# Designing a minibinder against a bacterial endonuclease

The binder covers a mixed surface on a bacterial endonuclease: strands bearing aromatic and threonine side chains, flanked by helices and loops rich in lysine and arginine.

Target sequence: MAKANKWFVYIIETQNGKLYTGITTDVERRFEEHKNDPKGAKFTKANPPKKIRFTEEHPDRSSASKREAQIKKLTRPQKLTLIKKS

Starting binder, 91 residues: SNEEDDEAIDRVINLLDMDMPDEAAAAAIVDSMTLNAAQQLESTLAVKLAAIEAGEADLGETPEQRRRTRRLLRRVLRRTRRVLRRLRRAQ

Modelled complex:
Amino acid sequence: MAKANKWFVYIIETQNGKLYTGITTDVERRFEEHKNDPKGAKFTKANPPKKIRFTEEHPDRSSASKREAQIKKLTRPQKLTLIKKS
Amino acid sequence: SNEEDDEAIDRVINLLDMDMPDEAAAAAIVDSMTLNAAQQLESTLAVKLAAIEAGEADLGETPEQRRRTRRLLRRVLRRTRRVLRRLRRAQ
Repeated sequence: MAKANKWFVYIIETQNGKLYTGITTDVERRFEEHKNDPKGAKFTKANPPKKIRFTEEHPDRSSASKREAQIKKLTRPQKLTLIKKS
Repeated sequence: SNEEDDEAIDRVINLLDMDMPDEAAAAAIVDSMTLNAAQQLESTLAVKLAAIEAGEADLGETPEQRRRTRRLLRRVLRRTRRVLRRLRRAQ
């Protein structure tokens, strides 16, 4: 069977410095979705995405999903350490 | 195709991971999923829900945001499981 798309774990920094972790098959598209979200314009305008701080490639969704959960447990300093090592 | 399945899963995850989640749009995609996509989505949502129920959350989430997310994920997971049962019966 053909292999599925590669999956990515990402961290996006918002303008007020919050760090959001997620997974996607296309990090650039996901960033643009956060930035241009028409239903979230009220909330995203208050704290829009600033930049992608971290990406990590995974061979499948299951691997990315497990890693996402691990990263979400980290404190902000621990996430910043992860970002610096990448 | 596996690529189309991944794109469907990715779209549902993204719709649920917004400041204003679009549950109706997510449900429509779930209703049209292949067996493979629904199985993988069920696994992803179950992991996300288990983390919230264990008290694990992204930093910066308020308790209210976590409760809304928990309830949303439970509804979509229940729908995904219904779709899975339908698709498995059709095999």

All structures and outcomes here are computed, and none has been confirmed by experiment. Each variant is built on the current lead, the best design so far, and compared with it. Substitutions always refer to the binder.

## Acidic contacts and neighbouring loops

Binder loop residue D58 rests against target K72 and forms a salt bridge with target K79. What does D58Q do?

Prediction: The substitution is tolerated, and the starting design remains the lead. Q58 makes no lasting contact, suggesting that the salt bridge contributes little here.

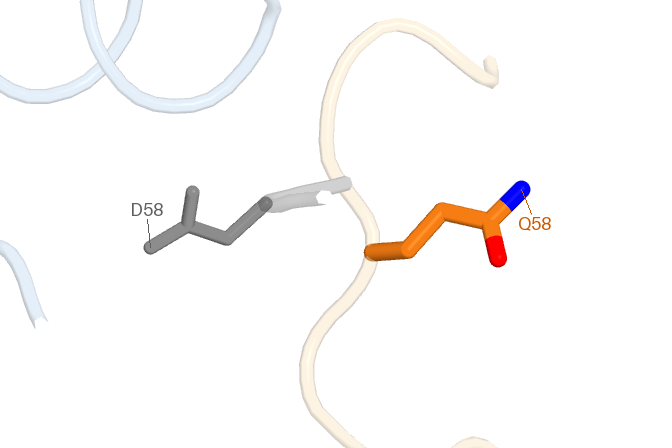
D58Q, with the old side chain gray and the new one orange; target residues, blue in other close-ups, are too distant to appear. Dashes in these pictures mark polar contacts in a single prediction; only those that persist from model to model count as bonds in the text.

In binder helix 1, D6 touches target N5 and hydrogen-bonds to target W7. How does D6L fare?

Prediction: Computed binding goes down, and the lead stays. The variant cannot be placed reliably on the target, but leucine may be too bulky for this spot.

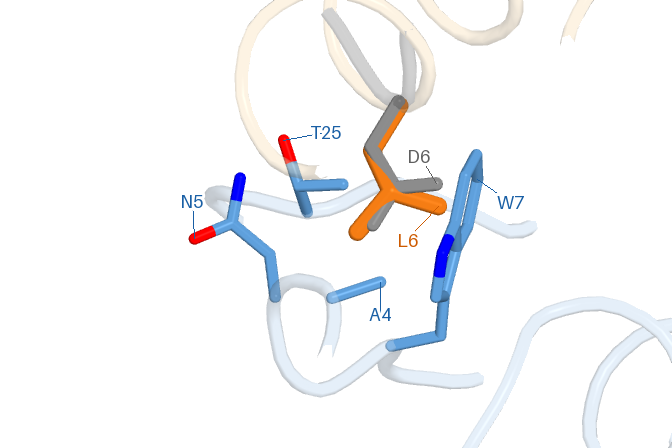
D6L beside target A4, N5, W7 and T25.

Binder D10, in helix 1, contacts target W7, hydrogen-bonds to target T24 and T25, and pairs with target R29. Binder loop residue M20 touches target F43. What follows from D10V+M20W?

Prediction: The variant ranks worse and is dropped. Its pose is uncertain. Valine cannot reproduce the aspartate's polar network, a plausible cost, although the tryptophan could also be responsible.

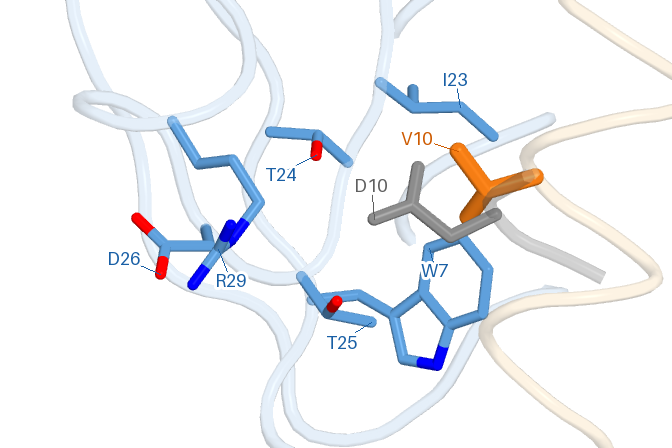
D10V among target W7, T24, T25 and R29.

## Helix 3 and the target's charged helix

In binder helix 3, K48 pairs with target E68 but lies near the like charge of target K72. Binder loop residue L59 touches target T75 and R76. What about K48L+L59D?

Prediction: The pair is predicted to be damaging and is set aside. With no dependable pose, the loss of a salt bridge cannot be separated from the loss of leucine packing.

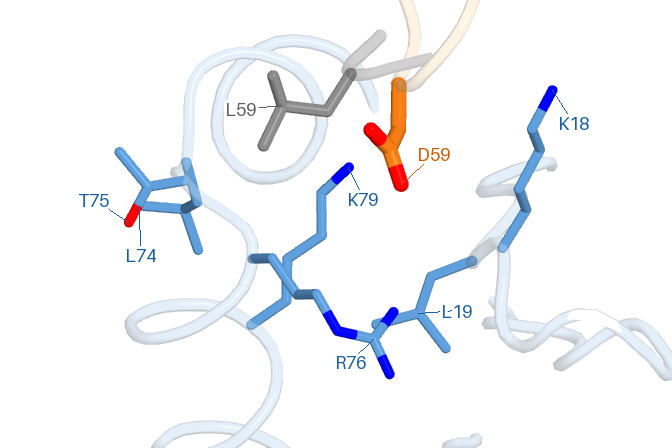
L59D near target K18, L19, T75 and R76.

Binder Q40, also in helix 3, hydrogen-bonds to target R61 through both backbone and side chain. How does Q40D compare?

Prediction: Computed binding holds steady, so Q40 stays. The aspartate forms a salt bridge with target R61, apparently an even trade.

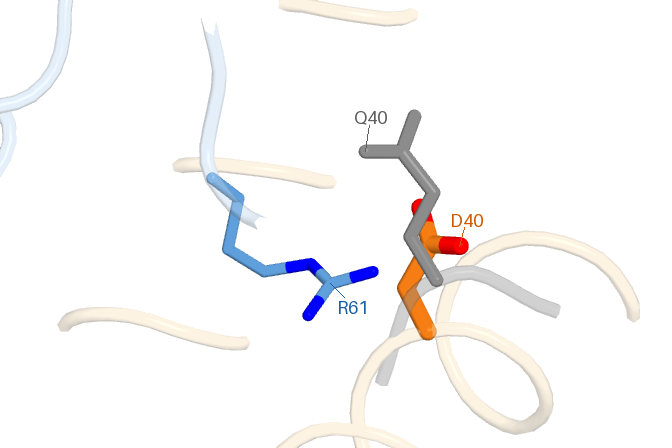
Q40D beside target R61.

## The loop after helix 1

Binder D22 forms a salt bridge with target K39. What happens with D22N?

Prediction: Computed binding goes up, and D22N enters the lead. N22 has no persistent partner, while binder D17 gains contact with target K42. Removing the charge may let the loop settle differently.

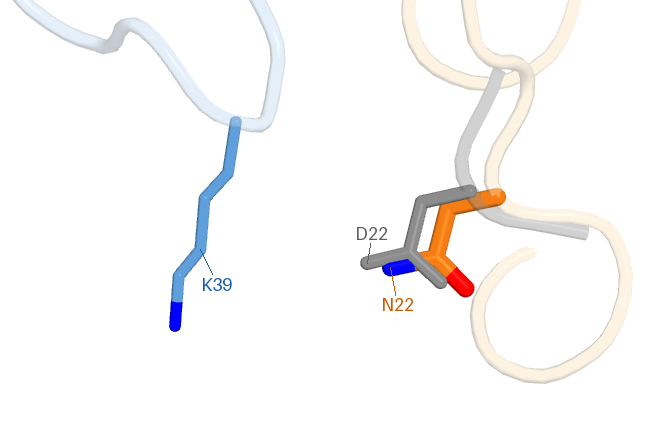
D22N beside target K39.

Binder D19 only grazes target residues A41 to T44. What is the effect of D19F?

Prediction: It ranks better and is carried forward. F19 lies against target Y20, G40 and F43, and its backbone hydrogen-bonds to target D37. Aromatic packing probably outweighs the lost contact between binder D17 and target K42.

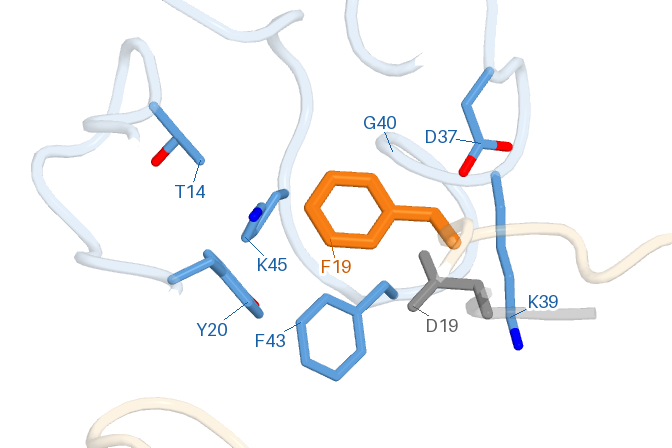
D19F among target Y20, D37, G40 and F43.

Next to F19 and its aromatic partners, binder M20 now touches target K39. How does F19D+M20D fare?

Prediction: Computed binding falls, and the lead is unchanged. Both aspartates scarcely reach the target. Given the previous variant, losing the ring is a likely cause; the share due to M20D is unknown.

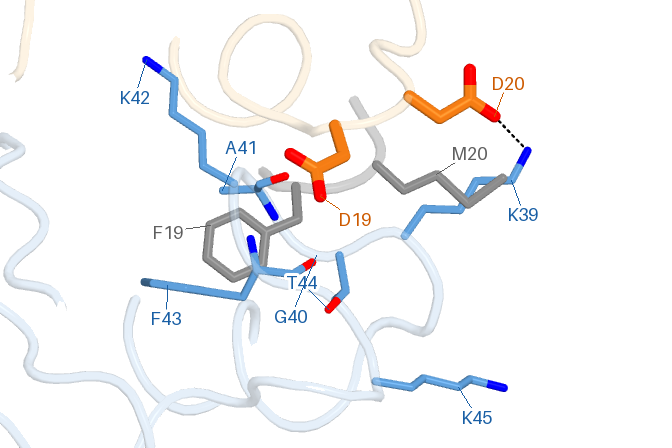
F19D+M20D near target K39, K42, F43 and T44.

Binder M18 rests on target D37. What does M18P do?

Prediction: It ranks worse, so M18 remains. P18 meets target Y20, and distant binder E3 and D6 lose hydrogen bonds to the target's N-terminal segment. Proline's constrained backbone may shift how the whole binder sits.

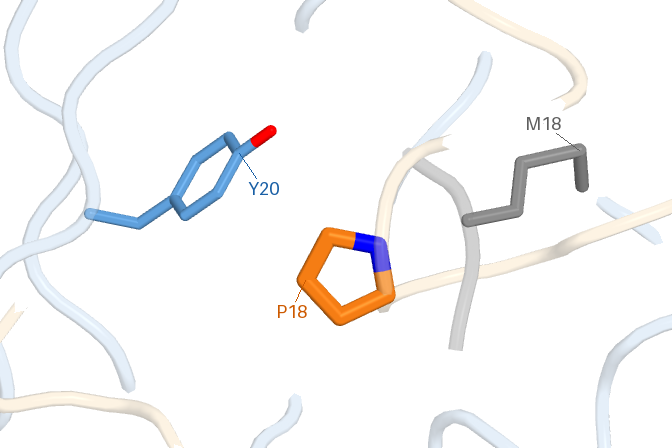
M18P beside target Y20.

## Helices 1 and 3 and the loop after helix 3

Binder V47, in helix 3, brushes target S65, while binder loop residue E56 forms a salt bridge with target K73. What comes of V47I+E56F?

Prediction: The pair is predicted to be advantageous, and both substitutions are kept. F56 lies against target K73, I47 makes only glancing contact, and binder D10 gains a salt bridge with target R30. The ring may suit lysine's hydrocarbon stem, but neither substitution is tested alone.

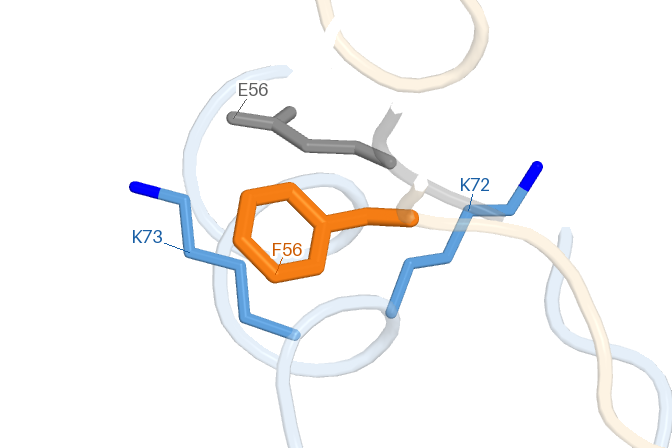
E56F beside target K72 and K73.

Binder D6 still contacts target N5 and W7, and binder S43, in helix 3, hardly reaches target R61. How does D6L+S43I compare?

Prediction: Computed binding drops sharply, and the pair is discarded. No reliable pose emerges. D6L was unfavorable alone and probably contributes, while the role of S43I is unresolved.

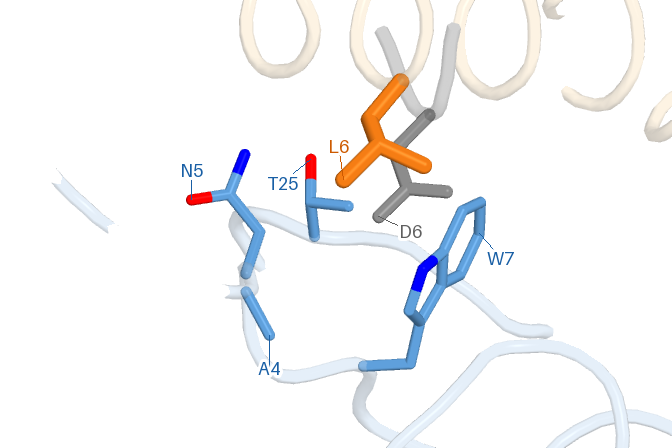
D6L near target A4, N5, W7 and T25.

Binder D58 now touches target Y20, hydrogen-bonds to the target T21 backbone and pairs with target K72. With binder D6 still against target W7, what does D6Y+D58V do?

Prediction: It ranks far worse, leaving the lead in place. The pose is again uncertain. Tyrosine may crowd position 6, and valine cannot make the side-chain hydrogen bond at 58; either could matter.

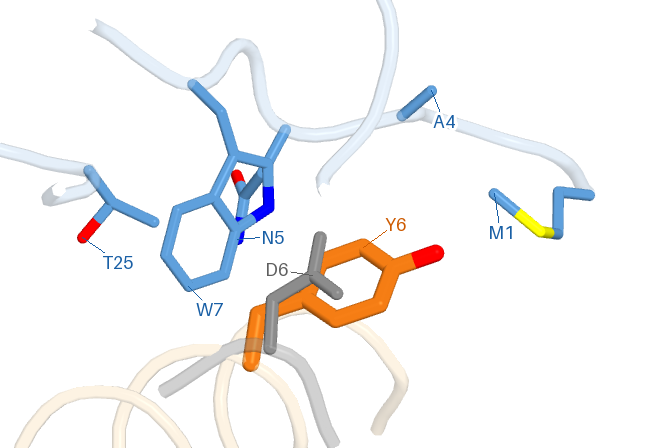
D6Y near target M1, A4, N5, W7 and T25.

What about D6E, which lengthens the side chain facing target N5 and W7 while keeping its charge?

Prediction: It is predicted to be severely damaging and is not kept. E6 touches both residues and bonds to the target N5 backbone, but the hydrogen bond to target W7 disappears. So do salt bridges from binder E7 and D10 to target R29 and R30, respectively. The extra length may displace helix 1.

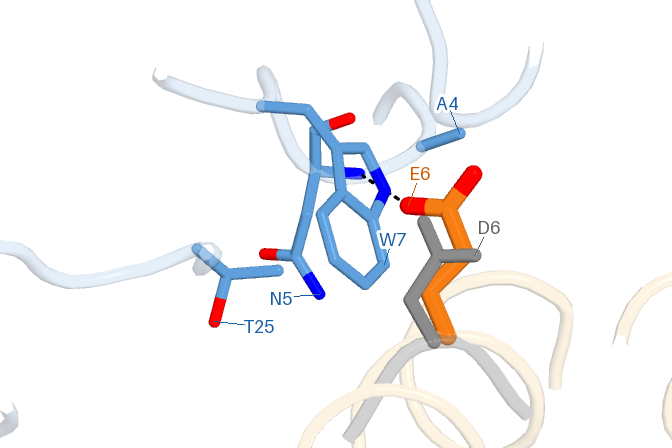
D6E beside target A4, N5, W7 and T25.

Binder N14, in helix 1, hydrogen-bonds to target R30 and E33. Binder L59 touches target R76 and K79 and shares a backbone hydrogen bond with target L19. How does N14S+L59E fare?

Prediction: Computed binding rises, making this the current lead. S14 still touches target R30. E59 contacts target K18, hydrogen-bonds with target L19 and Y20, and forms a salt bridge with target R76. A long acidic side chain plausibly suits this basic patch, though S14 may share the credit.

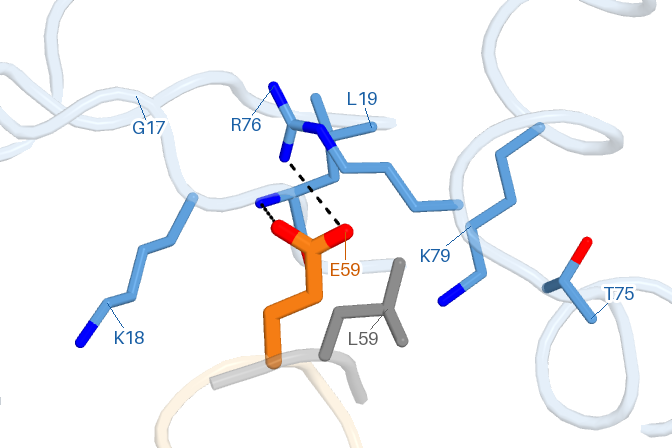
L59E among target K18, L19, R76 and K79.

Binder A51, in helix 3, has no regular partner, while binder D58 contacts target Y20, T21 and K72. What follows from A51T+D58Q?

Prediction: The variant ranks better and becomes the lead. T51 reaches target K72, and Q58 keeps the contacts with target Y20 and T21 without the salt bridge. Binder D17 also gains a hydrogen bond to target Y20. The earlier neutral result for D58Q hints that T51 helps, but position 58 had different partners then.

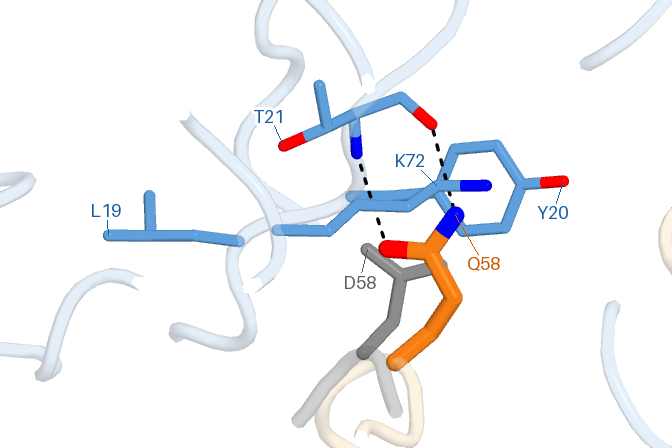
D58Q among target L19, Y20, T21 and K72.

## The target's N-terminal segment

Binder D6 now hydrogen-bonds to both target W7 and the target N5 backbone. What does D6A do?

Prediction: Computed binding is about the same, and the lead keeps D6. A6 simply rests against target N5. Since leucine and glutamate fare worse, compact size seems to matter more here than charge or hydrogen bonding.

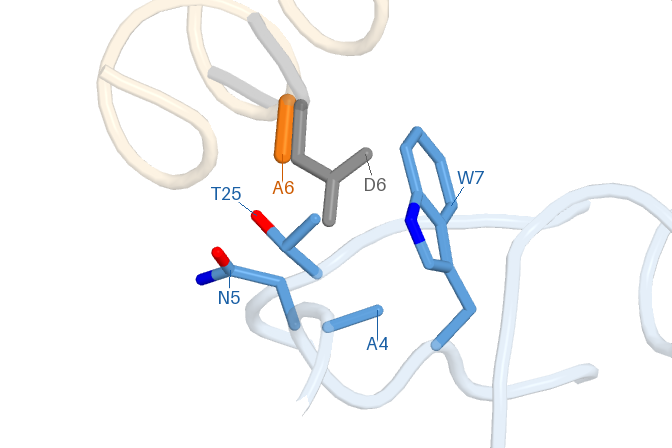
D6A beside target A4, N5, W7 and T25.

Binder E3, in helix 1, touches target K3 and bonds through its backbone to target N5. Binder loop residue E61 skims target F43. How does E3D+E61R compare?

Prediction: The pair is tolerated but not adopted. Both new residues make only faint contact. Binder S14 gains a hydrogen bond to target E33 as binder D17 loses its bond to target Y20, changes that may cancel.

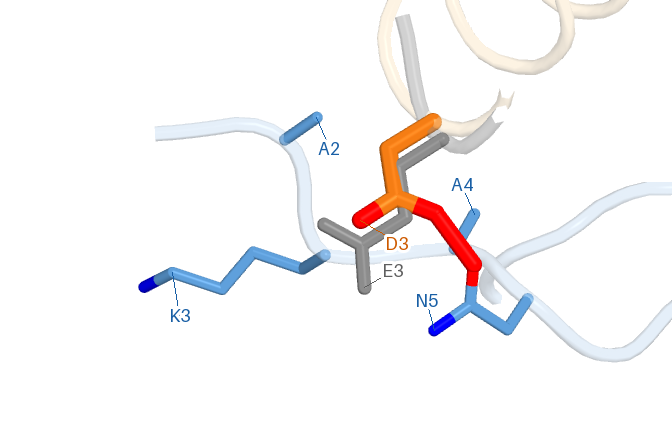
E3D near target A2, K3, A4 and N5.

## The whole interface

The best design carries N14S+D19F+D22N+V47I+A51T+E56F+D58Q+L59E. It ranks far better than the start, and its interface is predicted with confidence.

Final binder: SNEEDDEAIDRVISLLDMFMPNEAAAAAIVDSMTLNAAQQLESTLAIKLATIEAGFAQEGETPEQRRRTRRLLRRVLRRTRRVLRRLRRAQ

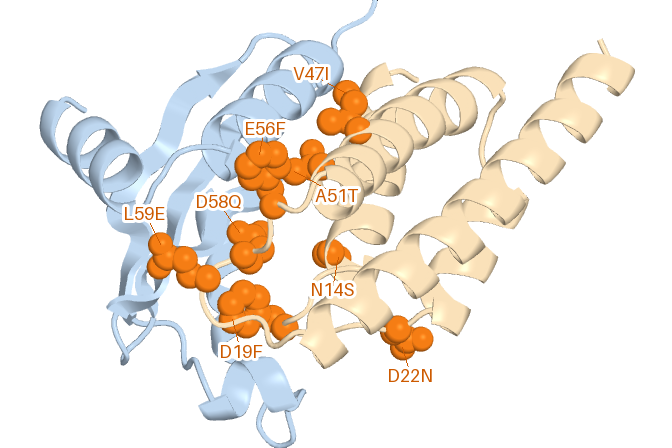
The final complex, with the target pale blue, the binder pale orange and the substituted side chains as orange spheres.

The predictions favor a binder whose first helix sits closely against target W7, with a compact residue at position 6, aspartate or alanine. The best design also retains hydrophobic I9 and I13, and D10 bonded to target T24, T25, R29 and R30. In the following loop, the clearest individual gains come from neutral asparagine at 22 and phenylalanine at 19, which ends up among target Y20, H34 and F43.

Across the target's basic helices, binder position 40 accepts glutamine or aspartate opposite target R61. Threonine at 51, an aromatic ring at 56 and glutamate at 59 appear to suit target K72, K73 and R76, respectively, although each is supported only as half of a pair.

The predictions argue against larger side chains at binder position 6, proline at 18 and aspartate at 19, and less directly against removing the charges at 10 and 48. Even on this basic surface, they favor a close fit over keeping every salt bridge.